Engineer: The target is Evasin P672 from Rhipicephalus pulchellus: VCEVSEQEGVGEDNATEDEDYEDFFKPVTCYFANSTVGPLRPPNCTVVCTNNTAWWNDTKSDGGHCYSEYRPEKRTHSREIYNCTIGVCGNGTCIANHTYADCW

The starting antibody Fv, numbered sequentially along each chain, is: VH: EVQLVESGAEVKKPGSSVKVSCKASGDSLFNYFHSWVRQAPGQGLEWMGGIFAMIGLLNYAQKFQGRVTITADESTSTAYMELSSLRSEDTAVYYCARNNSFSKNKKTTYIYFDVWGQGTTVTVSS VL: QSALTQPASVSGSLGQSVTISCTGSSSDVGRYSYVSWYQQHPGKAPNLMIYDTNRPSGVSNRFSGSKSGNTASLTISGLQAEDEADYYCSSLDKKNNDVFGGGTKLTVL

In silico complex, binder last:
Amino acid sequence: VCEVSEQEGVGEDNATEDEDYEDFFKPVTCYFANSTVGPLRPPNCTVVCTNNTAWWNDTKSDGGHCYSEYRPEKRTHSREIYNCTIGVCGNGTCIANHTYADCW
Amino acid sequence: EVQLVESGAEVKKPGSSVKVSCKASGDSLFNYFHSWVRQAPGQGLEWMGGIFAMIGLLNYAQKFQGRVTITADESTSTAYMELSSLRSEDTAVYYCARNNSFSKNKKTTYIYFDVWGQGTTVTVSS
Amino acid sequence: QSALTQPASVSGSLGQSVTISCTGSSSDVGRYSYVSWYQQHPGKAPNLMIYDTNRPSGVSNRFSGSKSGNTASLTISGLQAEDEADYYCSSLDKKNNDVFGGGTKLTVL
């Protein structure tokens, strides 16, 4: 599992739905699988993000890189390298595109 | 088919500690936030705190800060809640529960408890 | 003290509909947009019934959730004897702590 930090920012100035001044200014980290082709989303295209006080699921409906066969929660060894089937998220599900990468 | 199975009932004396376990099966405990919620006899539900081991997040309700310790063991897919300095008012059923979340954007969160353990009765009596 | 207010009890007859309300004291419901609902039978763990407007797999379509302003509602249609239980709403407060309403006892007449 890898961390990908996003730049803290205001994507939309929506003060009525999610305004918490302290949370707006905290760094956001999202947790992806590591791979030789960059961060990957899991098969349901959903990653967990945090600003160190809250957490939320972030689902990419279309366009994100993902894997379909990586299962890090079954392994107790860190640093173990897997051969992951790579895909692109479509309708919130990983659609394999018959390419492969090392993942961890 | 995710299940949470808690350790058995405990009878404790005031001033002692209790440690309740919660083993997850079906999905790894590591990949979700897990909460502890207690319910005193005839009372409502009271959130105590929780842990999201994958992201290193540990939250305690202010009421229990200093008395509760929540940990997780990834290798056994088990969470633990330890409550110290027990008093008679700590007599309750202690549930572990898995949290899930849905977000429409970076700041909008939507938290719910989608799987519950069967509960662990802790009785504190002199 | 709960930041989410529920009636202490509601009742309805078999086959009718009932609605249980959950109102935030400081716009907590409206601020975080969503409330979840739990059913608890005596001696049993709570069970998720509704999260926002969604039903988890296995929950009857007789259960529905809605919200308006600072109030969320759970509606149970076609009331059955097994619906007699305690019902709790839950949301997050401003400090990202989980908060439960005080609970509502539903009696089926």

Analyst: All structures and binding effects discussed here come from computed predictions, not measurements.

Engineer: How would you characterise the impact of heavy-chain N100G on the bound state?

Analyst: It is predicted to be destabilised. In the starting design, this CDR-H3 asparagine hydrogen-bonds to target N57. Glycine has no side chain to make that bond and may loosen the loop, though the variant cannot be placed reliably on the target.

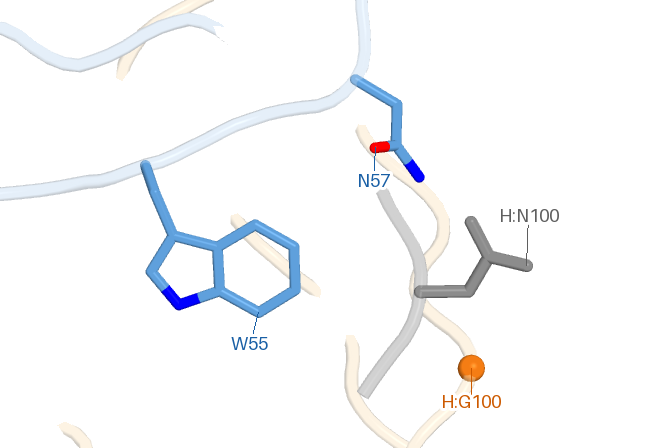
Heavy-chain N100G, with the old side chain in gray, the new residue in orange, and target W55 and N57 in blue. Only one of the repeated predictions is pictured each time, with dashes for its possible hydrogen bonds; a bond that most other predictions lack is treated as absent in the text.

Engineer: For heavy-chain M54L, in which direction does binding move, if any?

Analyst: Downward: predicted binding deteriorates. The CDR-H2 methionine rests against target V48. Leucine is also hydrophobic, so its different shape may be the difficulty, but its modelled position is too uncertain to tell.

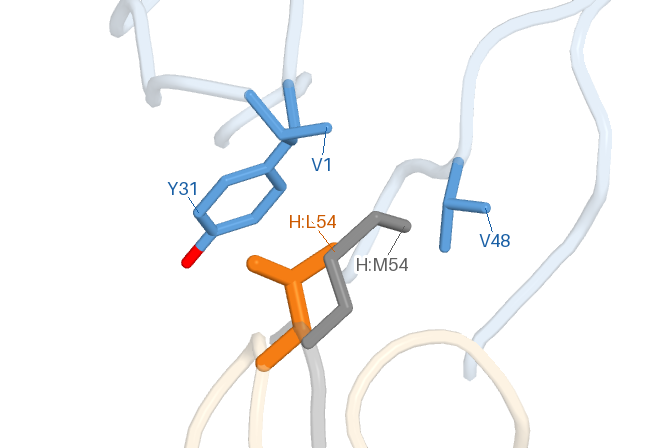
Heavy-chain M54L with target V1, Y31 and V48.

Engineer: Is heavy-chain S28T with S103Y a gain or a loss for binding?

Analyst: A predicted loss. Heavy-chain S28, in CDR-H1, has no lasting target contact, while S103, in CDR-H3, only grazes target N57. No dependable bound arrangement emerges, and neither mutation can be blamed individually.

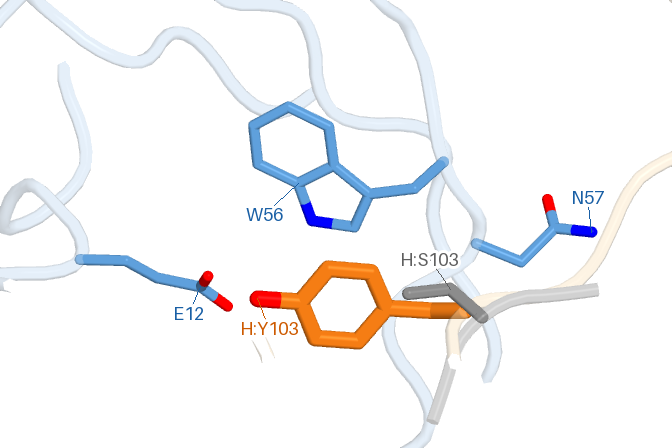
Heavy-chain S103Y with target E12, W56 and N57, the old binder overlaid on the new pose.

Engineer: Would you expect heavy-chain T109Y to destabilise the complex?

Analyst: Yes, slightly, in the prediction. Both residues lie against target W56 from CDR-H3, but with the larger tyrosine the binder shifts. Heavy-chain E74 reaches target R75, while heavy-chain I55 loses target V48 and T50, and heavy-chain L57 loses target T53. That lost packing may outweigh the gains.

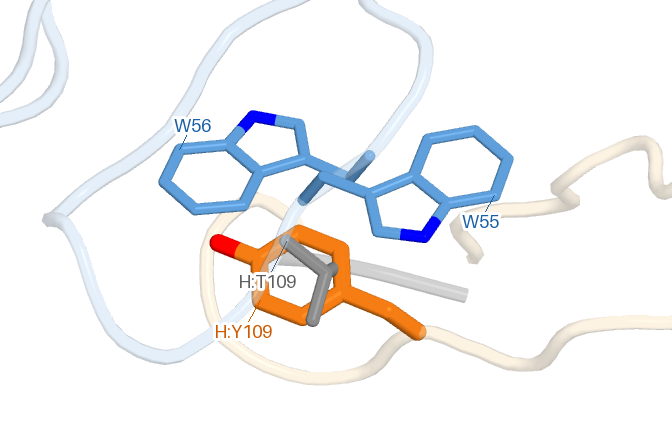
Heavy-chain T109Y with target W55 and W56.

Engineer: How do heavy-chain S103Y and T109F together affect the bound state?

Analyst: It is computed to be less stable. Two small CDR-H3 residues, beside target N57 and W56 respectively, become aromatic. Crowding is plausible, but there is no trustworthy structure to show it.

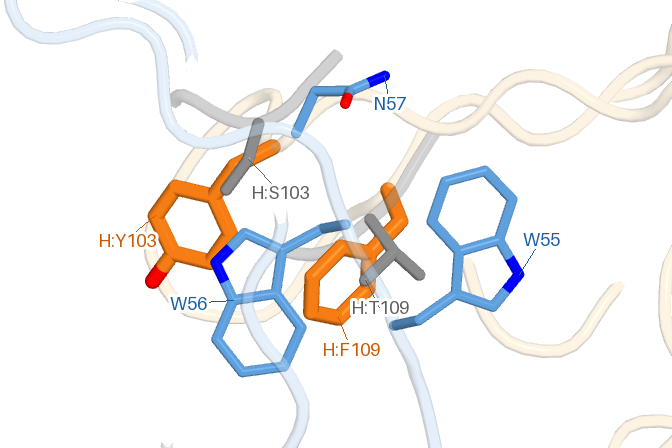
Heavy-chain T109F and S103Y with target W55, W56 and N57.

Engineer: Which way does binding go with heavy-chain M54I, L57M and S103L?

Analyst: Downward, by prediction. Beforehand, heavy-chain M54 meets target V48, heavy-chain L57 covers target T53 and W55, and heavy-chain S103 brushes target N57. The replacements are all hydrophobic, but their placement is unresolved, so contacts cannot identify the cause.

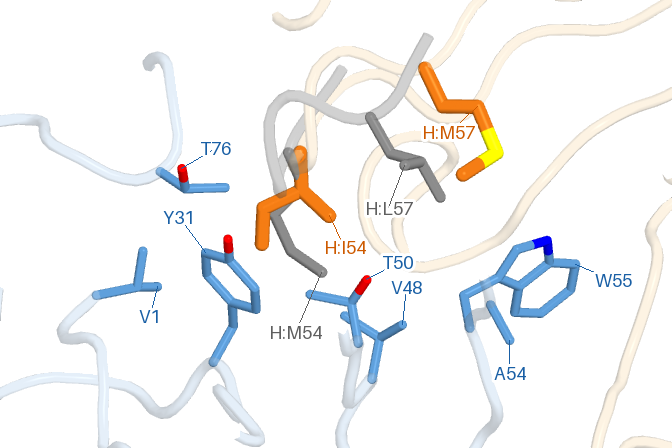
Heavy-chain M54I and L57M with target Y31, V48, T50 and W55.

Engineer: Is heavy-chain N105S with K107R a gain or a loss?

Analyst: Seemingly a wash for predicted binding. CDR-H3 position 105 stays unengaged. The lysine only skims target D20 and D23, whereas the arginine, in a shifted pose, lies along target Q7, E8 and G9 and hydrogen-bonds to the backbones of the first two. These extra contacts bring no evident benefit, so the starting design stays.

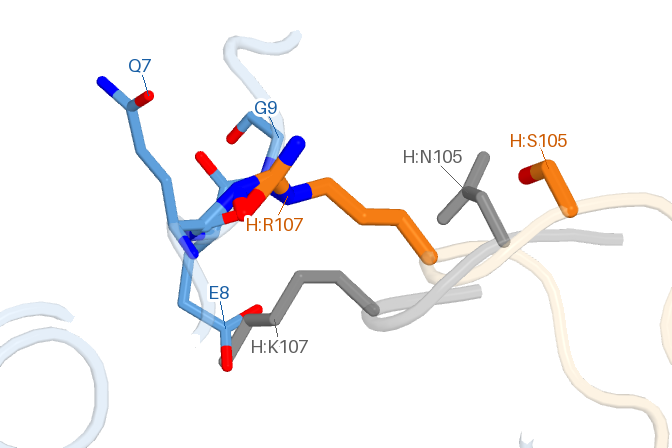
Heavy-chain K107R and N105S with target Q7, E8 and G9, the old binder overlaid on the new pose.

Engineer: Would you expect heavy-chain L57N with N99W to destabilise the complex?

Analyst: Yes, the predicted destabilisation is large. Both original residues pack against target W55, and the leucine also meets target T53. Removing a hydrophobic neighbour of that tryptophan while enlarging another could spoil the fit, although the new geometry is uncertain.

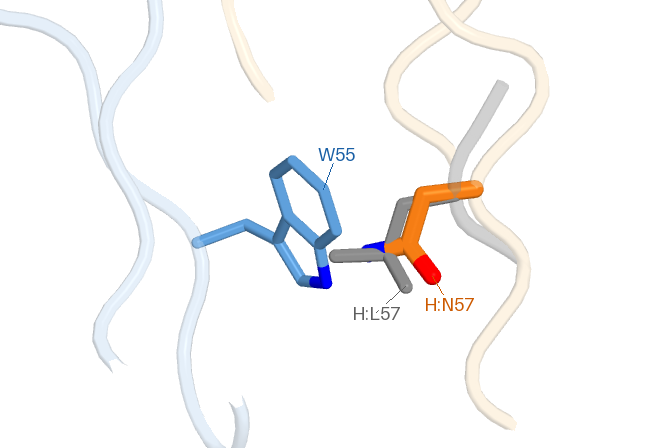
Heavy-chain L57N with target W55, the old binder overlaid on the new pose.

Engineer: What is the impact of heavy-chain N59T with T108R on the bound state?

Analyst: Its modelled stability is about the same. Heavy-chain position 59 loses its hydrogen bond to the target T53 backbone, and the previously unengaged position 108 just reaches target Y21. The binder moves, taking heavy-chain L57 off target T53 and W55. New contacts may compensate: heavy-chain K106 meets target F24, and heavy-chain K107 hydrogen-bonds to target N14.

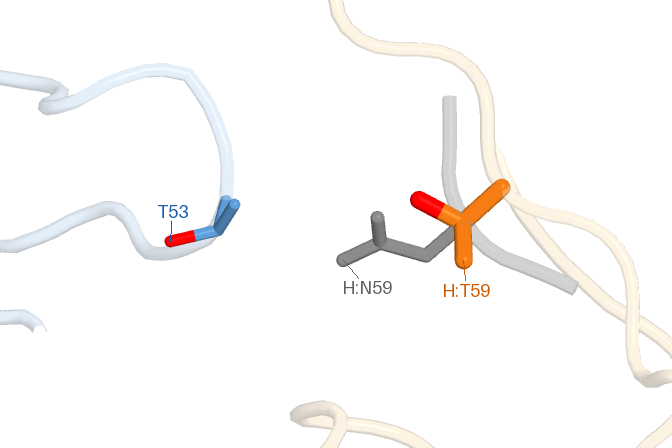
Heavy-chain N59T with target T53.

Engineer: For heavy-chain S28R with light-chain N96I, what is the direction of any change?

Analyst: Downward: binding is expected to weaken. The serine has no consistent partner, while the CDR-L3 asparagine sits against target A54. Neither replacement can be located with confidence, leaving the loss unexplained.

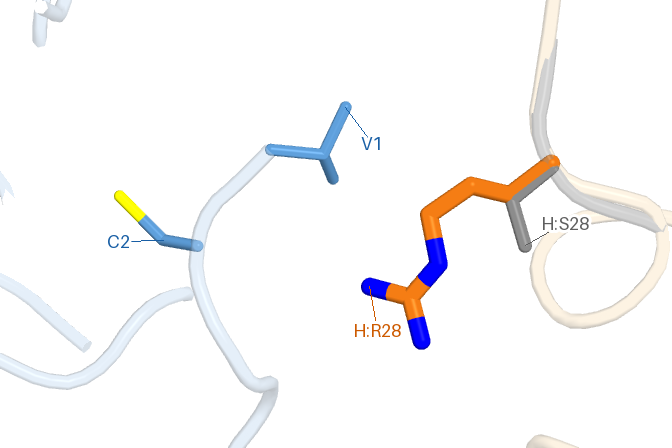
Heavy-chain S28R with target V1 and C2, the old binder overlaid on the new pose.

Engineer: Is heavy-chain I55L a gain or a loss?

Analyst: A large predicted loss. This CDR-H2 isoleucine nestles against target Y31, V48 and T50, and its backbone hydrogen-bonds to that tyrosine. Leucine moves the side-chain branch one carbon outward, and no convincing pose results. I infer that branching next to the backbone suits this patch.

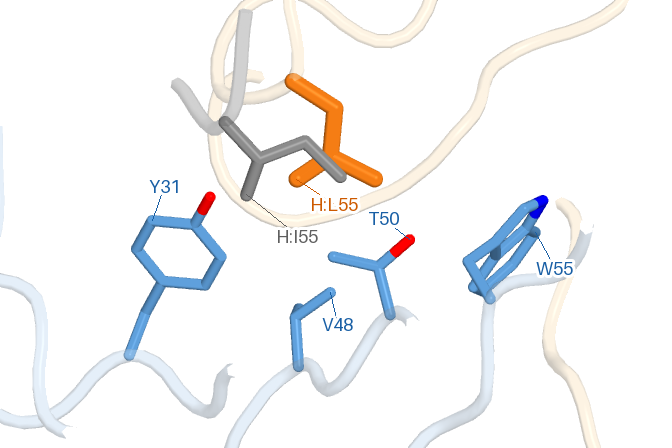
Heavy-chain I55L with target Y31, V48, T50 and W55.

Engineer: Would you expect heavy-chain N105S with K106S to destabilise the complex?

Analyst: No, it is predicted to be stabilised, making this the best design so far, and both mutations carry forward. The asparagine has no steady contact, the lysine only brushes target W56, and neither serine engages the target. Smaller side chains might help CDR-H3 settle, but the contacts do not explain the gain.

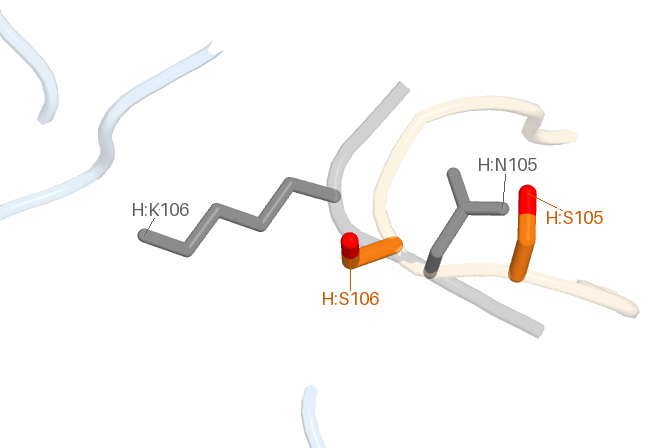
Heavy-chain K106S and N105S, the old binder overlaid on the new pose, with no target residue close enough to draw.

Engineer: On that background, how does light-chain N96G affect the bound state?

Analyst: Predicted stability is essentially unaltered. The asparagine now only grazes target T53 and A54, so glycine probably gives up little by losing them. Elsewhere, heavy-chain K107 gains a salt bridge with target D13, without net benefit. The mutation is not kept.

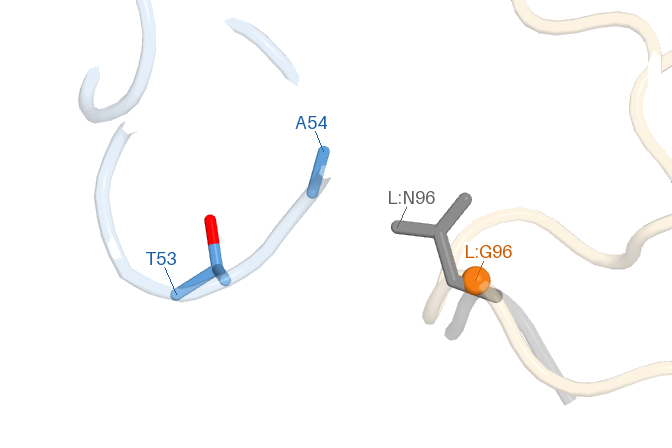
Light-chain N96G with target T53 and A54.

Engineer: Which way does binding move with heavy-chain N99L, S103R and T109V?

Analyst: Downward, as modelled. The leucine retains the asparagine's contact with target W55, while arginine and valine replace glancing contacts with packing against target W56. However, the binder repositions: heavy-chain L57 and I111 leave target W55, and heavy-chain I55 leaves target V48. Those losses may cost more than the new packing supplies.

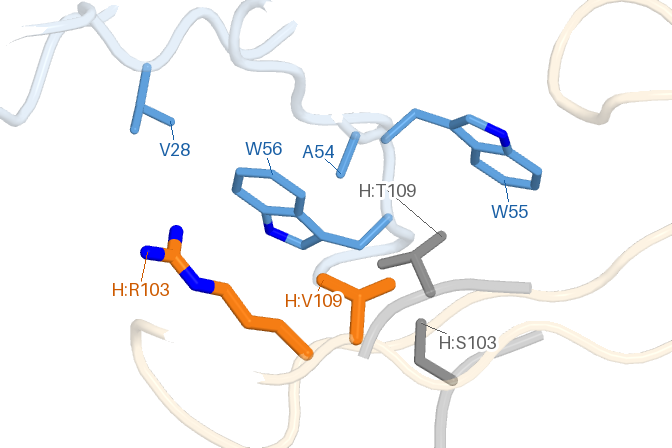
Heavy-chain T109V and S103R with target V28, A54, W55 and W56.

Engineer: Is heavy-chain I55V a gain or a loss?

Analyst: Seemingly neither in the prediction, so isoleucine stays. Valine preserves the packing against target Y31, V48 and T50, along with the backbone hydrogen bond. It branches next to the backbone, like isoleucine and unlike leucine, supporting the idea that shape matters here.

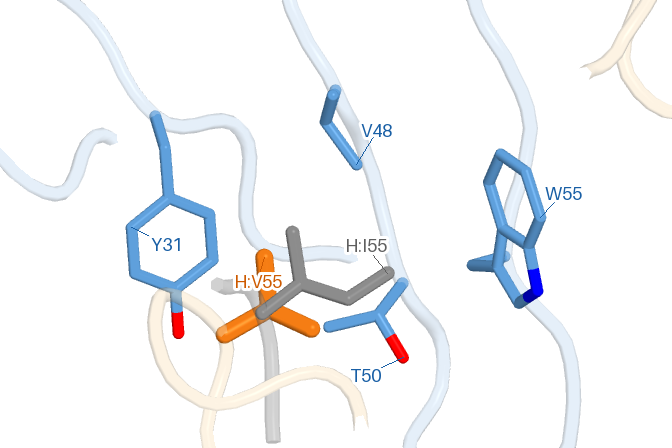
Heavy-chain I55V with target Y31, V48, T50 and W55.

Engineer: Would you expect heavy-chain I111Y to destabilise the complex?

Analyst: No, the complex is expected to be more stable. The CDR-H3 isoleucine packs against target W55; tyrosine does so too, and adds a hydrogen bond to that residue's backbone. Combining a ring with a hydroxyl probably lets it serve both roles. The mutation joins the best design so far.

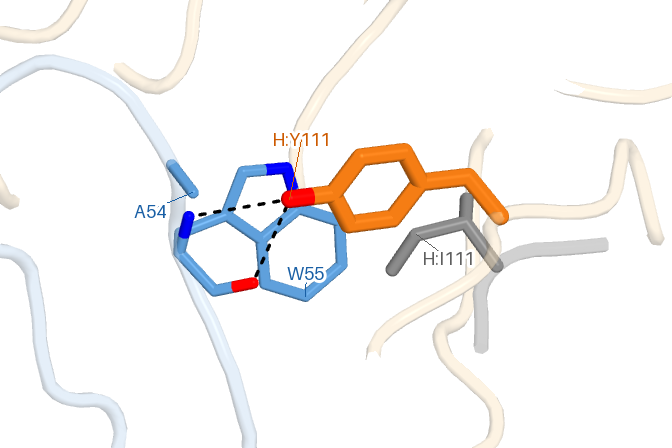
Heavy-chain I111Y with target A54 and W55.

Engineer: How would you characterise the impact of heavy-chain F52L, M54I and S103R?

Analyst: The bound state is predicted to be stabilised, and all three carry forward. Leucine keeps the phenylalanine's contacts with target V48 and W55. Isoleucine meets target V1, Y31 and V48, where methionine meets V4 and V48. Arginine replaces a faint contact with target N57 by a salt bridge to target E8 and packing against target W56.

The pose also shifts. Heavy-chain D27 and N31 gain hydrogen bonds to target N44 and N57 respectively, while heavy-chain I55 loses its bond to target Y31 and some packing. Charge pairing and hydrophobic fit may both help, but no mutation earns sole credit. Heavy-chain M54I and S103R each appear in an earlier variant with weaker predicted binding, so context seems to matter.

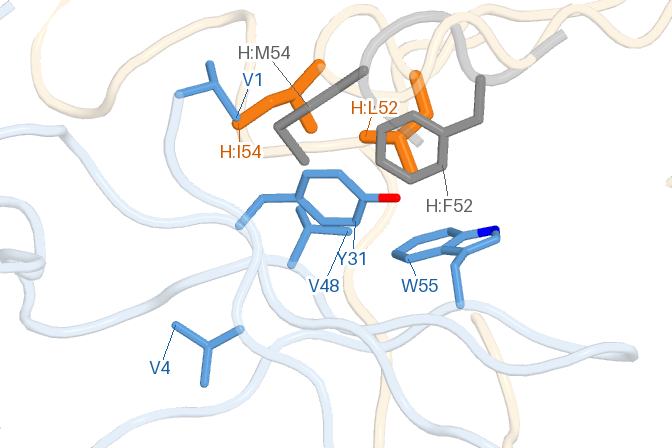
Heavy-chain M54I and F52L with target V1, V4, Y31, V48 and W55.

Engineer: For heavy-chain S28T with N31F, in which direction does binding move?

Analyst: Predicted binding shows no clear change, so neither is kept. In CDR-H1, position 28 remains unengaged. Phenylalanine preserves the asparagine's backbone hydrogen bond to target N57 and adds packing against target P42 and V47. Heavy-chain D27, however, loses its bond to target N44, which may offset that.

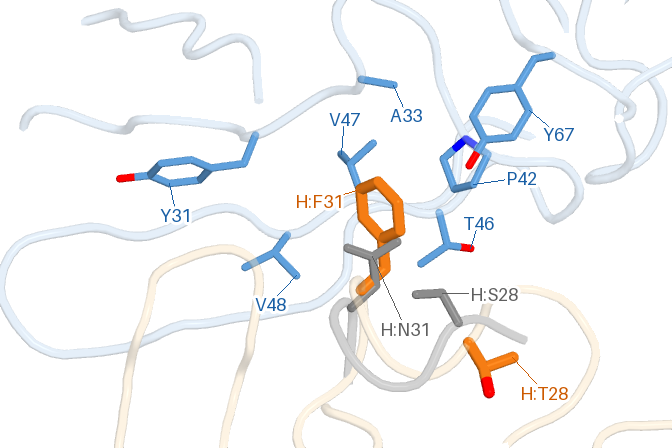
Heavy-chain N31F and S28T with target P42, T46 and V47.

Engineer: Are heavy-chain S28T and N31F with light-chain P56A a gain or a loss?

Analyst: A predicted loss. The phenylalanine makes the same contacts as before and the threonine skims target N44, but heavy-chain D27 and Y32 both lose their hydrogen bonds to that residue. Only light-chain P56A separates this variant from the previous one. Neither proline nor alanine at that CDR-L2 position holds a target contact, so any effect is presumably indirect.

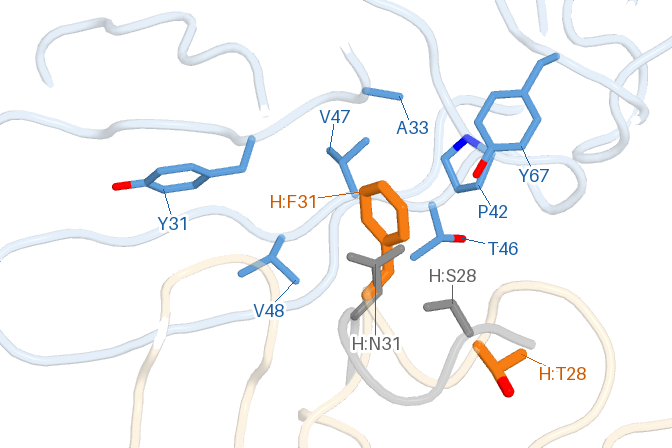
Heavy-chain N31F and S28T with target P42, V47 and Y67.

Engineer: Which design is best overall?

Analyst: The one carrying heavy-chain F52L, M54I, S103R, N105S, K106S and I111Y: VH: EVQLVESGAEVKKPGSSVKVSCKASGDSLFNYFHSWVRQAPGQGLEWMGGILAIIGLLNYAQKFQGRVTITADESTSTAYMELSSLRSEDTAVYYCARNNSFRKSSKTTYYYFDVWGQGTTVTVSS VL: QSALTQPASVSGSLGQSVTISCTGSSSDVGRYSYVSWYQQHPGKAPNLMIYDTNRPSGVSNRFSGSKSGNTASLTISGLQAEDEADYYCSSLDKKNNDVFGGGTKLTVL

Its predicted binding is far better than the starting design's, with moderate confidence in the modelled interface.

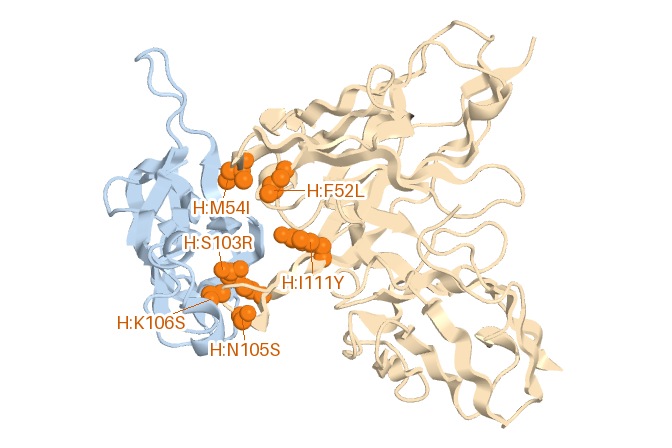
The whole final complex, with the target in pale blue, the binder in pale orange, and side chains that differ from the start as orange spheres.

Engineer: What does this target want from a binder?

Analyst: The predictions favour surrounding target W55, here with heavy-chain F33, L52, N99, S101 and Y111, the tyrosine offering both a ring and a hydrogen bond. Nearby, target Y31, V48 and T50 suit branched hydrophobic residues in CDR-H2, particularly isoleucine or valine at heavy-chain position 55.

Around that core, they favour polar partners: heavy-chain D27 and Y32 for target N44, and heavy-chain S101 and the N31 backbone for target N57. Positive side chains at heavy-chain positions 103 and 107 pair with target E8 and D23 respectively.

They disfavour heavy-chain I55L and the L57N and N99W pair most strongly, and also heavy-chain N100G, M54L and the tested variants with aromatics at 103 or 109. Light-chain P56 seems worth retaining. Added contacts alone do not ensure better predicted binding, so each needs weighing against what the binder gives up elsewhere.